Substitutions in a nanobody against a LuxR family regulator

The target is a LuxR family transcriptional regulator from Rhodospirillales.

Target sequence: MHQNAAVAASPSGPVAPPPPPRLTPRERQCLSLLGQGLLNKAIAHELGIARVTVDVHIASARRRLGARTREQALVKALRLDLIEVP

Starting nanobody, numbered sequentially along the chain: QVQLVESGGGLAKPGGSLRLSCVATGTGFRILIMGWYRQAPGKDRELVAEITTSGRTKYADSVKGRFTISRDDAKNAVYLQMSDLKSEDTAVYYCNIKAVYSGGGRVRLESYWGQGTRVTVSS

Here is the predicted structure of the unmutated complex.
């Protein structure tokens, strides 16, 4: 049995929603710059890292958000208030 | 492209009410934040109210308790219920939408503006 046995002794009520995904600082930075219209090469330049590293951060953000595309990842991150795009 | 159609402005007396509406049309976008700004003659455009997809709202202090923003995502519409109108509410009101657009191989958050609807409050 998992940890939830102790939670099952809690007051009966609506099941709490799962916690929102957490993004790393670099994942948030990459998504924020993506939302400003930058392509991955420009994001890499802005952050001083390799383009392939930006690719990895965006792919990781997509997995954490359950997003199939860069657009979906951006939309989900903004809807969950995980990033801001100035 | 997103196009915004505003309606509901006009003349009101102090203490009166108006309801502004704005409908977004177009393809290739996902609306995230909808809001209303206003610009009185000789002044800068200022935020009046905005509402996020999760339903969180933000209001200018000058309109708190008098104006209510709401949205209808099925219609891509945003509304501003203005009550207890005052002469200082006289302005051109602009619908604003922040949306994620995907086109030309880019994905970006973009800001779109309506052409404005005039609200005049005078006795």
């Amino acid at each position: 049995m998992h940890q939830n046995a102790a939670v099952a002794a809690s007051p009966s009520g609506p099941v709490a929603p799962p916690p929102p995904p957490r993004l790393t600082p670099r994942e948030r930075q990459c998504l924020s710059l993506l939302g400003q219209g930058l392509l991955n090469k420009a994001i890499a330049h802005e952050l001083g890292i390799a383009r392939v590293t930006v690719d990895v951060h965006i792919a990781s953000a997509r997995r954490r958000l359950g997003a199939r595309t860069r657009e979906q990842a951006l939309v989900k991150a903004l809807r969950l208030d995980l990033i801001e795009v100035p | 492209q997103v196009q915004l159609v505003e309606s509901g402005g006009g003349l009101a007396k102090p203490g009166g009410s108006l309801r502004l509406s704005c409908v977004a049309t177009g393809t290739g976008f996902r609306i995230l934040i909808m809001g209303w700004y206003r610009q009185a003659p000789g002044k800068d455009r200022e935020l009046v109210a905005e509402i996020t997809t999760s339903g969180r709202t933000k209001y200018a202090d000058s309109v708190k308790g008098r104006f209510t923003i709401s949205r209808d995502d099925a219609k891509n519409a945003v509304y501003l219920q203005m009550s207890d109108l005052k002469s200082e509410d006289t302005a051109v009101y602009y619908c604003n939408i922040k949306a994620v657009y995907s086109g030309g191989g880019r994905v970006r958050l973009e800001s779109y503006w309506g052409q404005g609807t005039r609200v005049t409050v005078s006795s």

Every structure and binding outcome described here is a computational prediction, not a measurement.

The first mutant carries Tyr101→Arg and Gly105→Leu in CDR3. Tyr101 has no steady contact, and Gly105 only grazes the target's Leu39. Against the starting sequence, the mutant is predicted to be far better, and it becomes the parent sequence. Arg101 only brushes the target's Glu71, and Leu105 holds no contact. Elsewhere, the binder's Ser54 gains a hydrogen bond to the target's Asp81. At Glu71, the binder gains Val100 packing and a Gly103 backbone hydrogen bond, while losing Ser102 packing. The benefit may be indirect, through loop shape.

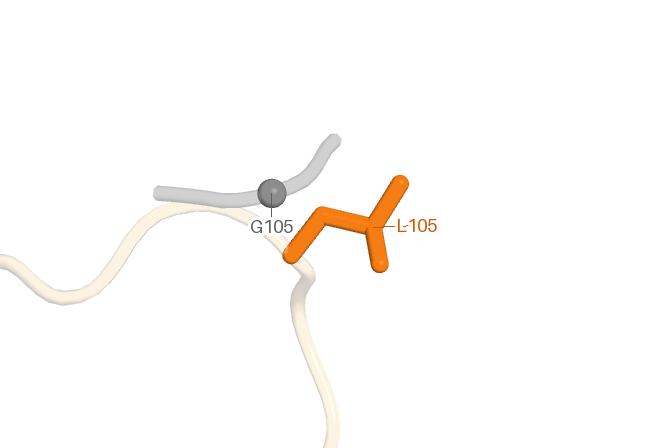
Gly105→Leu, with the old side chain gray and the new one orange; target residues are blue in close-ups, but none is near enough to appear here. Here and below, any dashes link polar atoms that lie close in one sampled model; some don't hold up in repeat predictions, and the text doesn't count them.

Arg56→Tyr in CDR2 comes with Gly103→Tyr and Val107→Met. Arg56 forms a salt bridge with the target's Asp81, Gly103 bonds to its Glu71, and Val107 packs on its Leu34, Glu71 and Leu74. If we introduce these, we see much looser predicted binding, and the parent stays. The nanobody docks differently, with Tyr56 at the target's Arg68 and Thr69, Met107 at its Ser32, Gly35 and Gln36, and Tyr103 free. Removing several anchors together may undo the original pose.

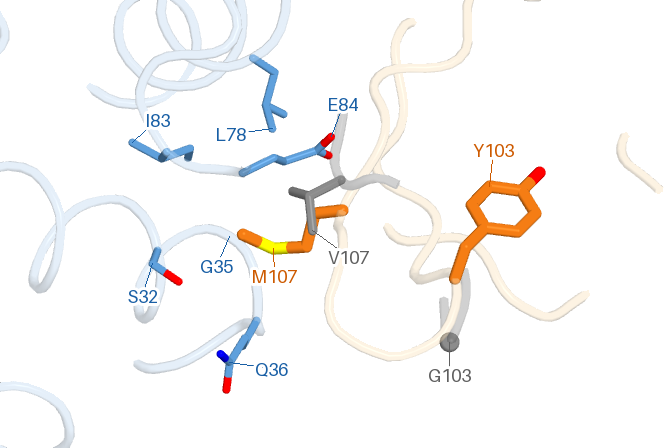
Val107→Met and Gly103→Tyr, with the old binder laid onto the new pose, near target Ser32, Gly35 and Gln36.

Arg30→Asn, Ile31→Thr and Leu32→Ile alter CDR1, and Thr53→Ser alters CDR2. Arg30 packs on the target's Val75, close to its like-charged Arg79. Ile31 is free, Leu32 lies on the target's Leu78 and Arg79, and Thr53 grazes Arg79. With these introduced, predicted affinity rises, and all four are carried forward. Asn30 keeps Val75, Ile32 adds it, Thr31 makes a backbone hydrogen bond to Arg79, and Ser53 packs on Arg79, though Val100 leaves Glu71. A closer fit with less charge repulsion is the likely reason.

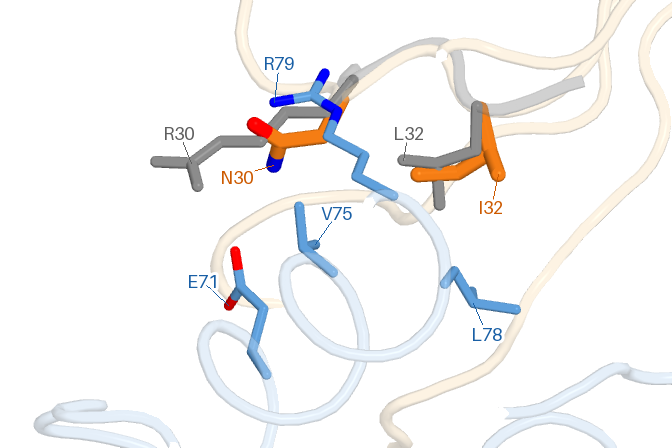
Leu32→Ile and Arg30→Asn beside target Val75, Leu78 and Arg79.

Another mutant combines Asn30→Arg with Lys98→His, Arg106→Gly and Arg108→Pro in CDR3. Asn30 touches the target's Val75, and Lys98 has no steady partner. Arg106 hydrogen-bonds to the backbone of the target's Gly37 and packs on its Leu39, while Arg108 rests on Gly37. The mutant is predicted to be far worse than the parent sequence and is dropped. No reliable complex emerges. Lost arginine contacts, altered loop flexibility and the restored charge near Arg79 could all contribute.

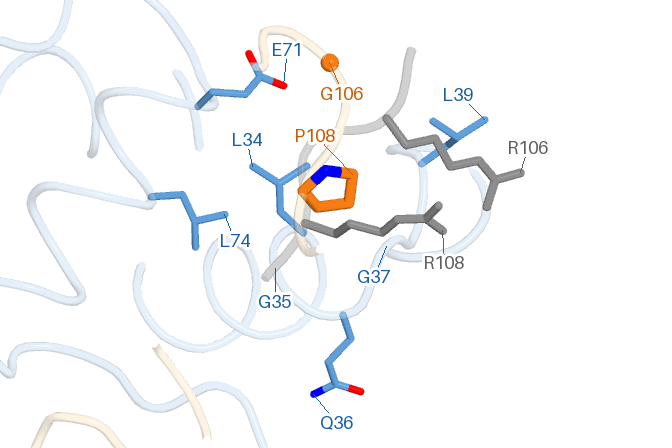
Arg108→Pro and Arg106→Gly near target Gln36, Gly37 and Leu39.

Asn30→Ser, Arg56→Lys and Gly103→Thr replace residues that contact the target's Val75, Asp81 and Glu71, respectively. If we make these substitutions, the model shows tighter binding, and this becomes the parent sequence. Ser30 keeps Val75, but Lys56 gives up the salt bridge and Thr103 has no steady contact. Meanwhile, the binder's Leu105 gains a backbone hydrogen bond to the target's Arg70, and Val107 pairs backbone to backbone with the target's Gly37. Better seating of CDR3 may outweigh the losses.

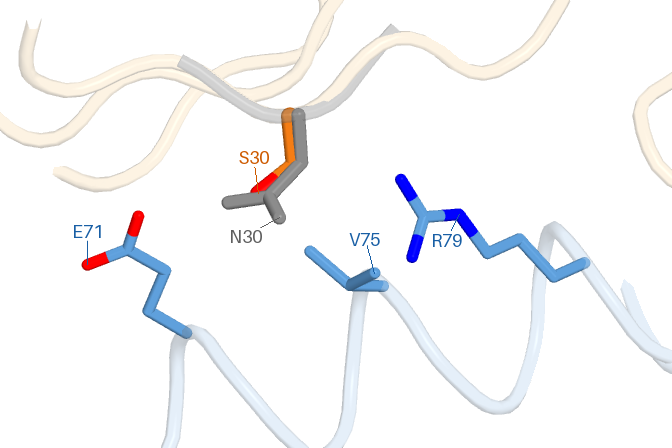
Asn30→Ser near target Glu71, Val75 and Arg79.

Ile32→Lys is paired with Arg106→Val. Ile32 covers the target's Val75, Leu78 and Arg79, and Arg106 holds its Gly37 and Leu39. With both introduced, predicted affinity falls sharply, so neither is kept. The model finds no convincing pose. Lysine would put a positive charge on a hydrophobic patch beside an arginine, and valine has no side-chain hydrogen-bond donor, so either could be responsible.

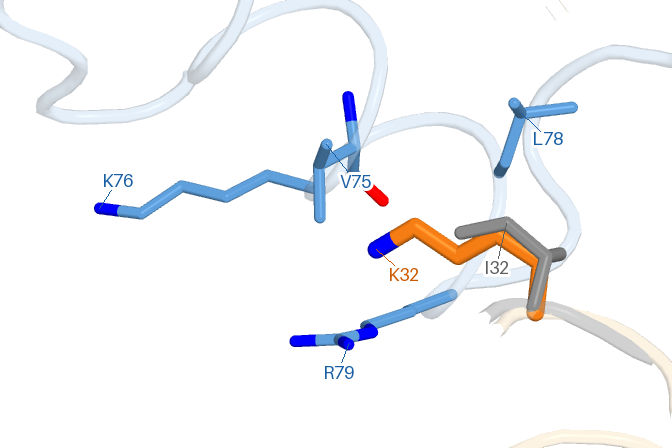
Ile32→Lys, laid onto the parent's pose, beside target Val75, Leu78 and Arg79.

Val100→Phe, Arg106→His, Val107→Tyr and Leu109→Asn all lie in CDR3. Val100 packs on the target's Leu74 and Val75, while Arg106 and Val107 bond to its Gly37. Leu109 pairs with the backbone of the target's Gly35 and packs on its Leu78 and Val85. Compared with the parent sequence, the prediction is far worse, and the mutant is discarded. Its placement is uncertain. The aromatic rings may crowd the valine sites, and asparagine is a poor match for leucine's hydrophobic partners.

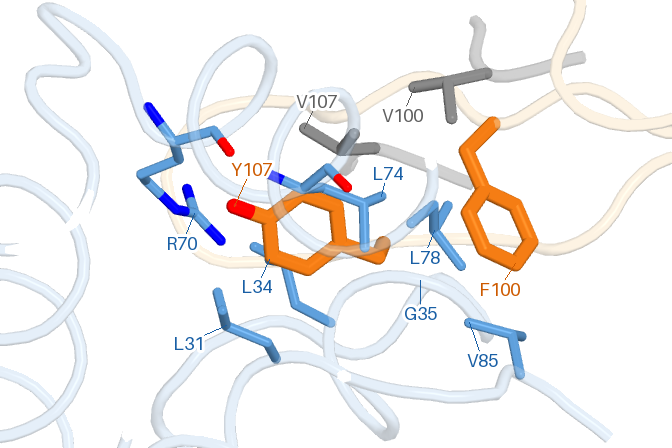
Val107→Tyr and Val100→Phe, laid onto the parent's pose, near target Leu34, Leu74 and Leu78.

Ile32→Leu and Ser53→Thr restore two starting residues. Ile32 and Ser53 both pack on the target's Arg79, with Ile32 also on its Val75 and Leu78. If we introduce the pair, we expect much looser binding, and the parent stands. Leu32 retains Val75 and Leu78 but loses Arg79, which Thr53 only skims. A shifted branch and an extra methyl are small changes, so the fit around Arg79 appears to depend on exact shape, though the two effects cannot be separated.

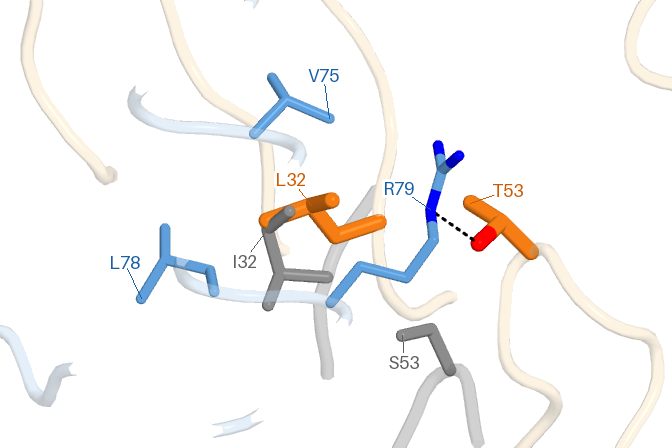
Ile32→Leu and Ser53→Thr beside target Val75, Leu78 and Arg79.

Ser102→Pro, Arg106→Ser and Val107→Pro change CDR3. In the parent, Ser102 hydrogen-bonds to the target's Glu71, and Arg106 and Val107 bond to its Gly37. With these in place, modelled affinity falls, and they are set aside. Pro102 merely packs on Glu71, and Ser106 bonds to the backbone of the target's Leu38 instead. Pro107 keeps valine's packing but loses the backbone pairing. Proline has no amide hydrogen to donate, and the missing bonds probably explain the decline.

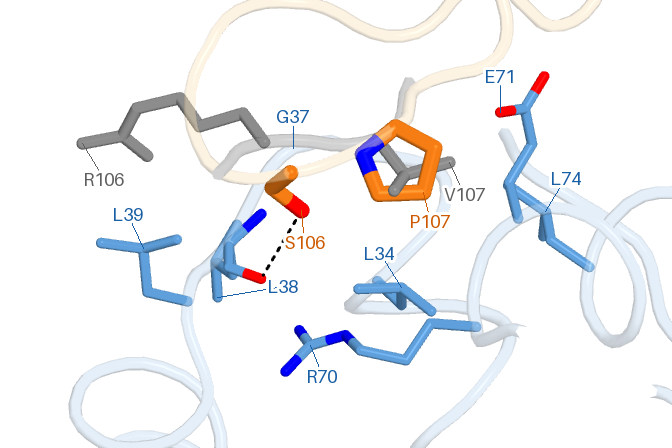
Val107→Pro and Arg106→Ser near target Gly37, Leu38, Leu39 and Glu71.

Ser53→Thr is combined with Val100→Leu, Arg108→Val and Leu109→Arg. On the target, Ser53 touches Arg79, Val100 touches Leu74 and Val75, Arg108 touches Gln36 and Gly37, and Leu109 touches Gly35, Leu78 and Val85. This mutant is predicted to be far worse than the parent sequence, which is retained. There is no dependable pose to inspect. Burying Arg109 against Leu78 and Val85 is one plausible cost.

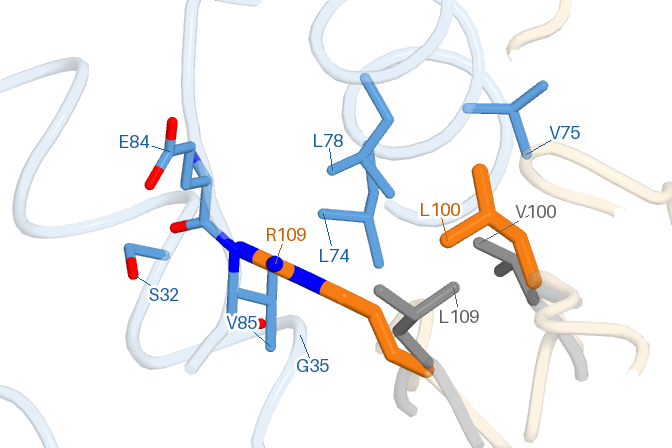
Leu109→Arg and Val100→Leu, laid onto the parent's pose, near target Leu74, Val75, Leu78 and Val85.

The next substitutions are Ser30→Trp, Val100→Phe, Ser102→Tyr and Arg108→Met. Ser30 and Val100 share the target's Val75, Ser102 bonds to its Glu71, and Arg108 lies along its Gln36 and Gly37. If we introduce them, predicted binding is much looser, and the parent is unchanged. The model cannot place this nanobody with confidence. Aromatic rings replacing small side chains may leave too little room against the target's helix.

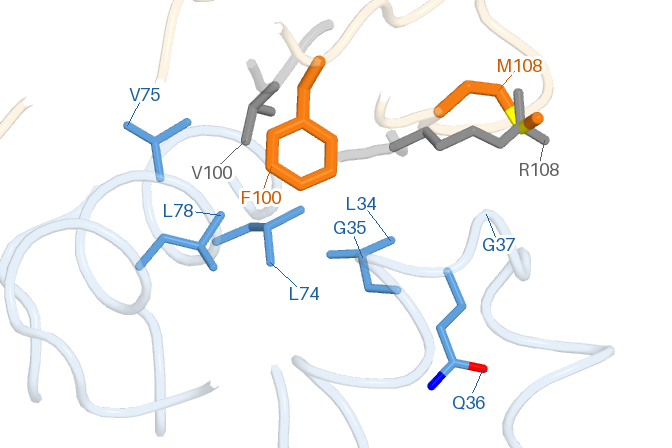
Val100→Phe and Arg108→Met near target Gln36, Gly37, Leu74 and Val75.

Arg106→Gly and Leu109→Gly remove two side chains, one contacting the target's Gly37 and Leu39 and the other its Leu78 and Val85. With these introduced, computed affinity drops steeply, and the mutant is not kept. No clear binding mode remains. Glycine can still make backbone bonds, so the likely costs are lost side-chain contacts and a floppier loop.

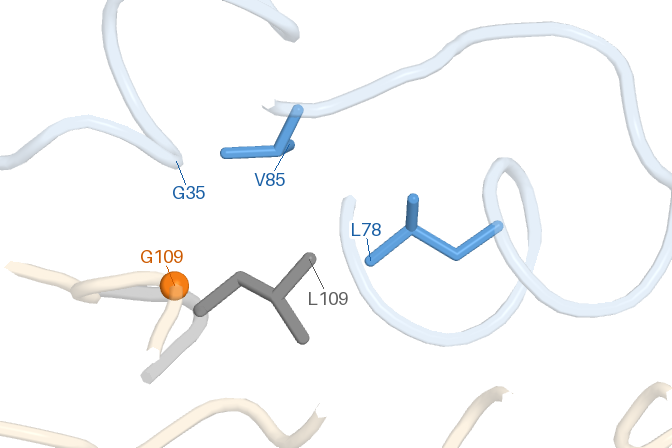
Leu109→Gly beside target Gly35, Leu78 and Val85.

Ser30→Tyr, Thr31→Met, Ser102→Thr and Arg108→Ile affect contacts with the target's Val75, Arg79, Glu71 and Gln36–Gly37, respectively. Against the parent sequence, the mutant is predicted to be worse and is left behind. All those contacts survive, and Tyr30 adds packing on Glu71. The binder's Ile33 reaches the target's Val85, while Val107 leaves the target's Leu74. The contacts do not clearly explain the result.

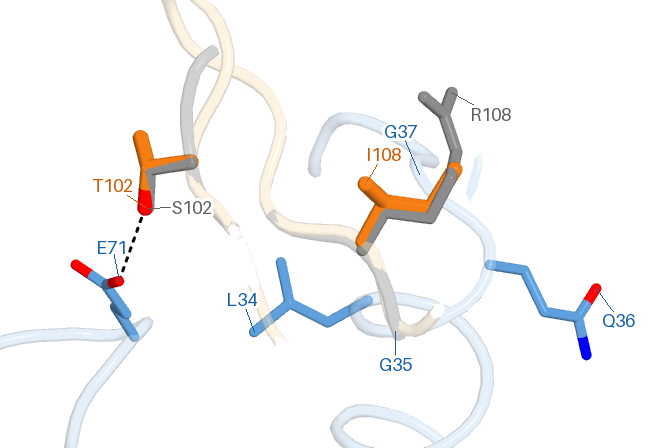
Arg108→Ile and Ser102→Thr near target Gln36, Gly37 and Glu71.

Ser30→Gly comes with Leu105→Ile, Arg106→Tyr and Leu109→Phe. On the target, Ser30 touches Val75, Leu105 bonds to Arg70, Arg106 holds Gly37 and Leu39, and Leu109 contacts Gly35, Leu78 and Val85. If we make these changes, we see much looser modelled binding, so the parent stays. Ile105 and Phe109 keep their contacts and add the target's Leu39 and Pro86, respectively. However, Gly30 scarcely reaches Val75, Val107 leaves Leu74, and the hydrogen bonds from positions 106 and 102 disappear. The added packing apparently cannot compensate.

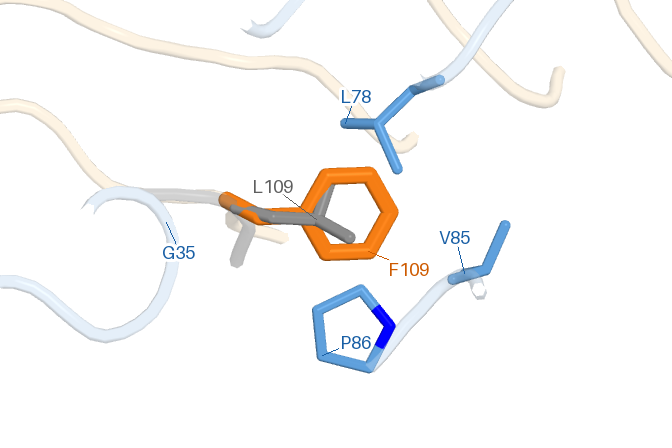
Leu109→Phe beside target Gly35, Leu78, Val85 and Pro86.

Ser30→Arg, Thr31→Ile and Ile32→Leu restore the starting CDR1, accompanied by Leu105→Gly. The outgoing CDR1 residues contact the target's Val75, Leu78 and Arg79, and Leu105 bonds to its Arg70. With these introduced, predicted affinity falls, and the parent is kept. The pose changes: Arg30 bonds to the backbone of the target's Leu34 and Gly35, Leu32 moves to its Glu71 and Leu74, and Ile31 and Gly105 make little or no contact. This suggests that the replaced residues together help set the orientation.

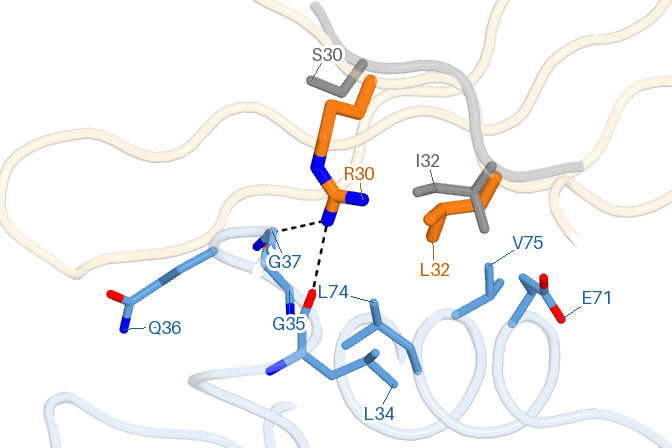
Ile32→Leu and Ser30→Arg, with the old binder laid onto the new pose, near target Leu34, Gly35, Glu71 and Leu74.

Lys56→Glu joins Ser102→Pro and Arg106→Lys. Lys56 grazes the target's Asp81, Ser102 bonds to its Glu71, and Arg106 holds its Gly37 and Leu39. Relative to the parent sequence, the prediction is far worse, and the mutant is dropped. No trustworthy pose is found. Glutamate may repel Asp81, proline lacks serine's hydroxyl, and lysine may not reproduce arginine's bonding geometry.

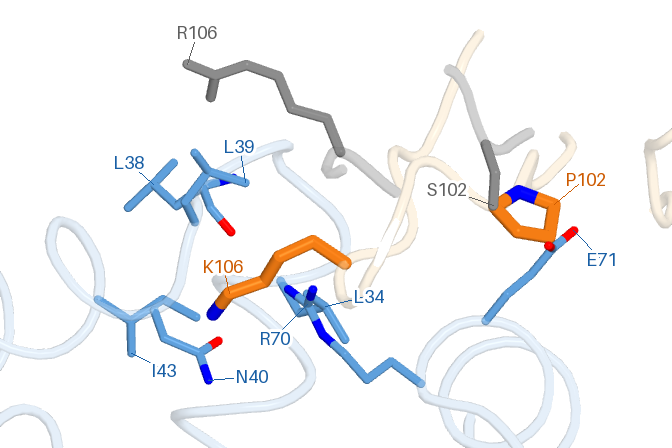
Arg106→Lys and Ser102→Pro, laid onto the parent's pose, near target Leu39, Arg70 and Glu71.

The best design overall is the fifth mutant, which has a confidently modelled interface and is predicted to be far better than the start. It carries Arg30→Ser, Ile31→Thr, Leu32→Ile, Thr53→Ser, Arg56→Lys, Tyr101→Arg, Gly103→Thr and Gly105→Leu.

Final sequence: QVQLVESGGGLAKPGGSLRLSCVATGTGFSTIIMGWYRQAPGKDRELVAEITSSGKTKYADSVKGRFTISRDDAKNAVYLQMSDLKSEDTAVYYCNIKAVRSTGLRVRLESYWGQGTRVTVSS

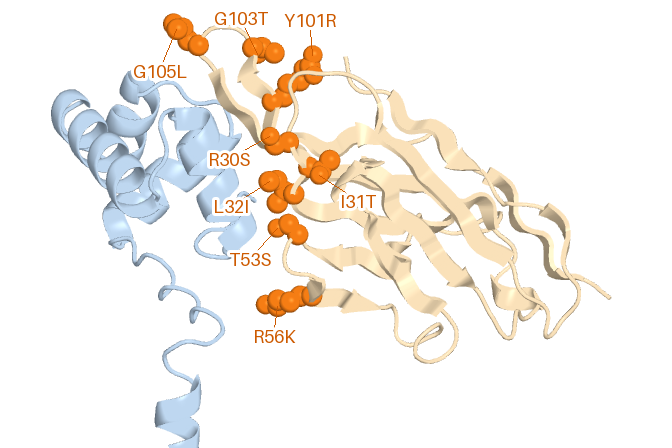
The final complex, with the target pale blue, the binder pale orange and side chains that differ from the start as orange spheres.

The predictions favor compact aliphatic side chains at binder positions 32, 100, 107 and 109. Ile32, Val100, Val107 and Leu109 cover the target's hydrophobic Leu34, Leu74, Val75, Leu78 and Val85. They also favor a CDR3 backbone that bonds to the target's Gly35, Gly37 and Arg70, with the binder's Arg106 holding Gly37 and Leu39 and its Arg108 lying along Gln36 and Gly37. Every mutant lacking Arg106 fares worse, although each also carries other substitutions.

Around this core, the predictions prefer small polar binder residues: Ser30 by the target's Val75, Thr31 and Ser53 by its Arg79, and Ser54 and Ser102 hydrogen-bonding to its Asp81 and Glu71, respectively. A salt bridge from position 56 appears dispensable. As far as these combined substitutions can show, the things to avoid are positive charge near the target's Arg79, charged or aromatic replacements in the aliphatic core, and proline or glycine at CDR3 positions that supply a hydrogen bond or packing.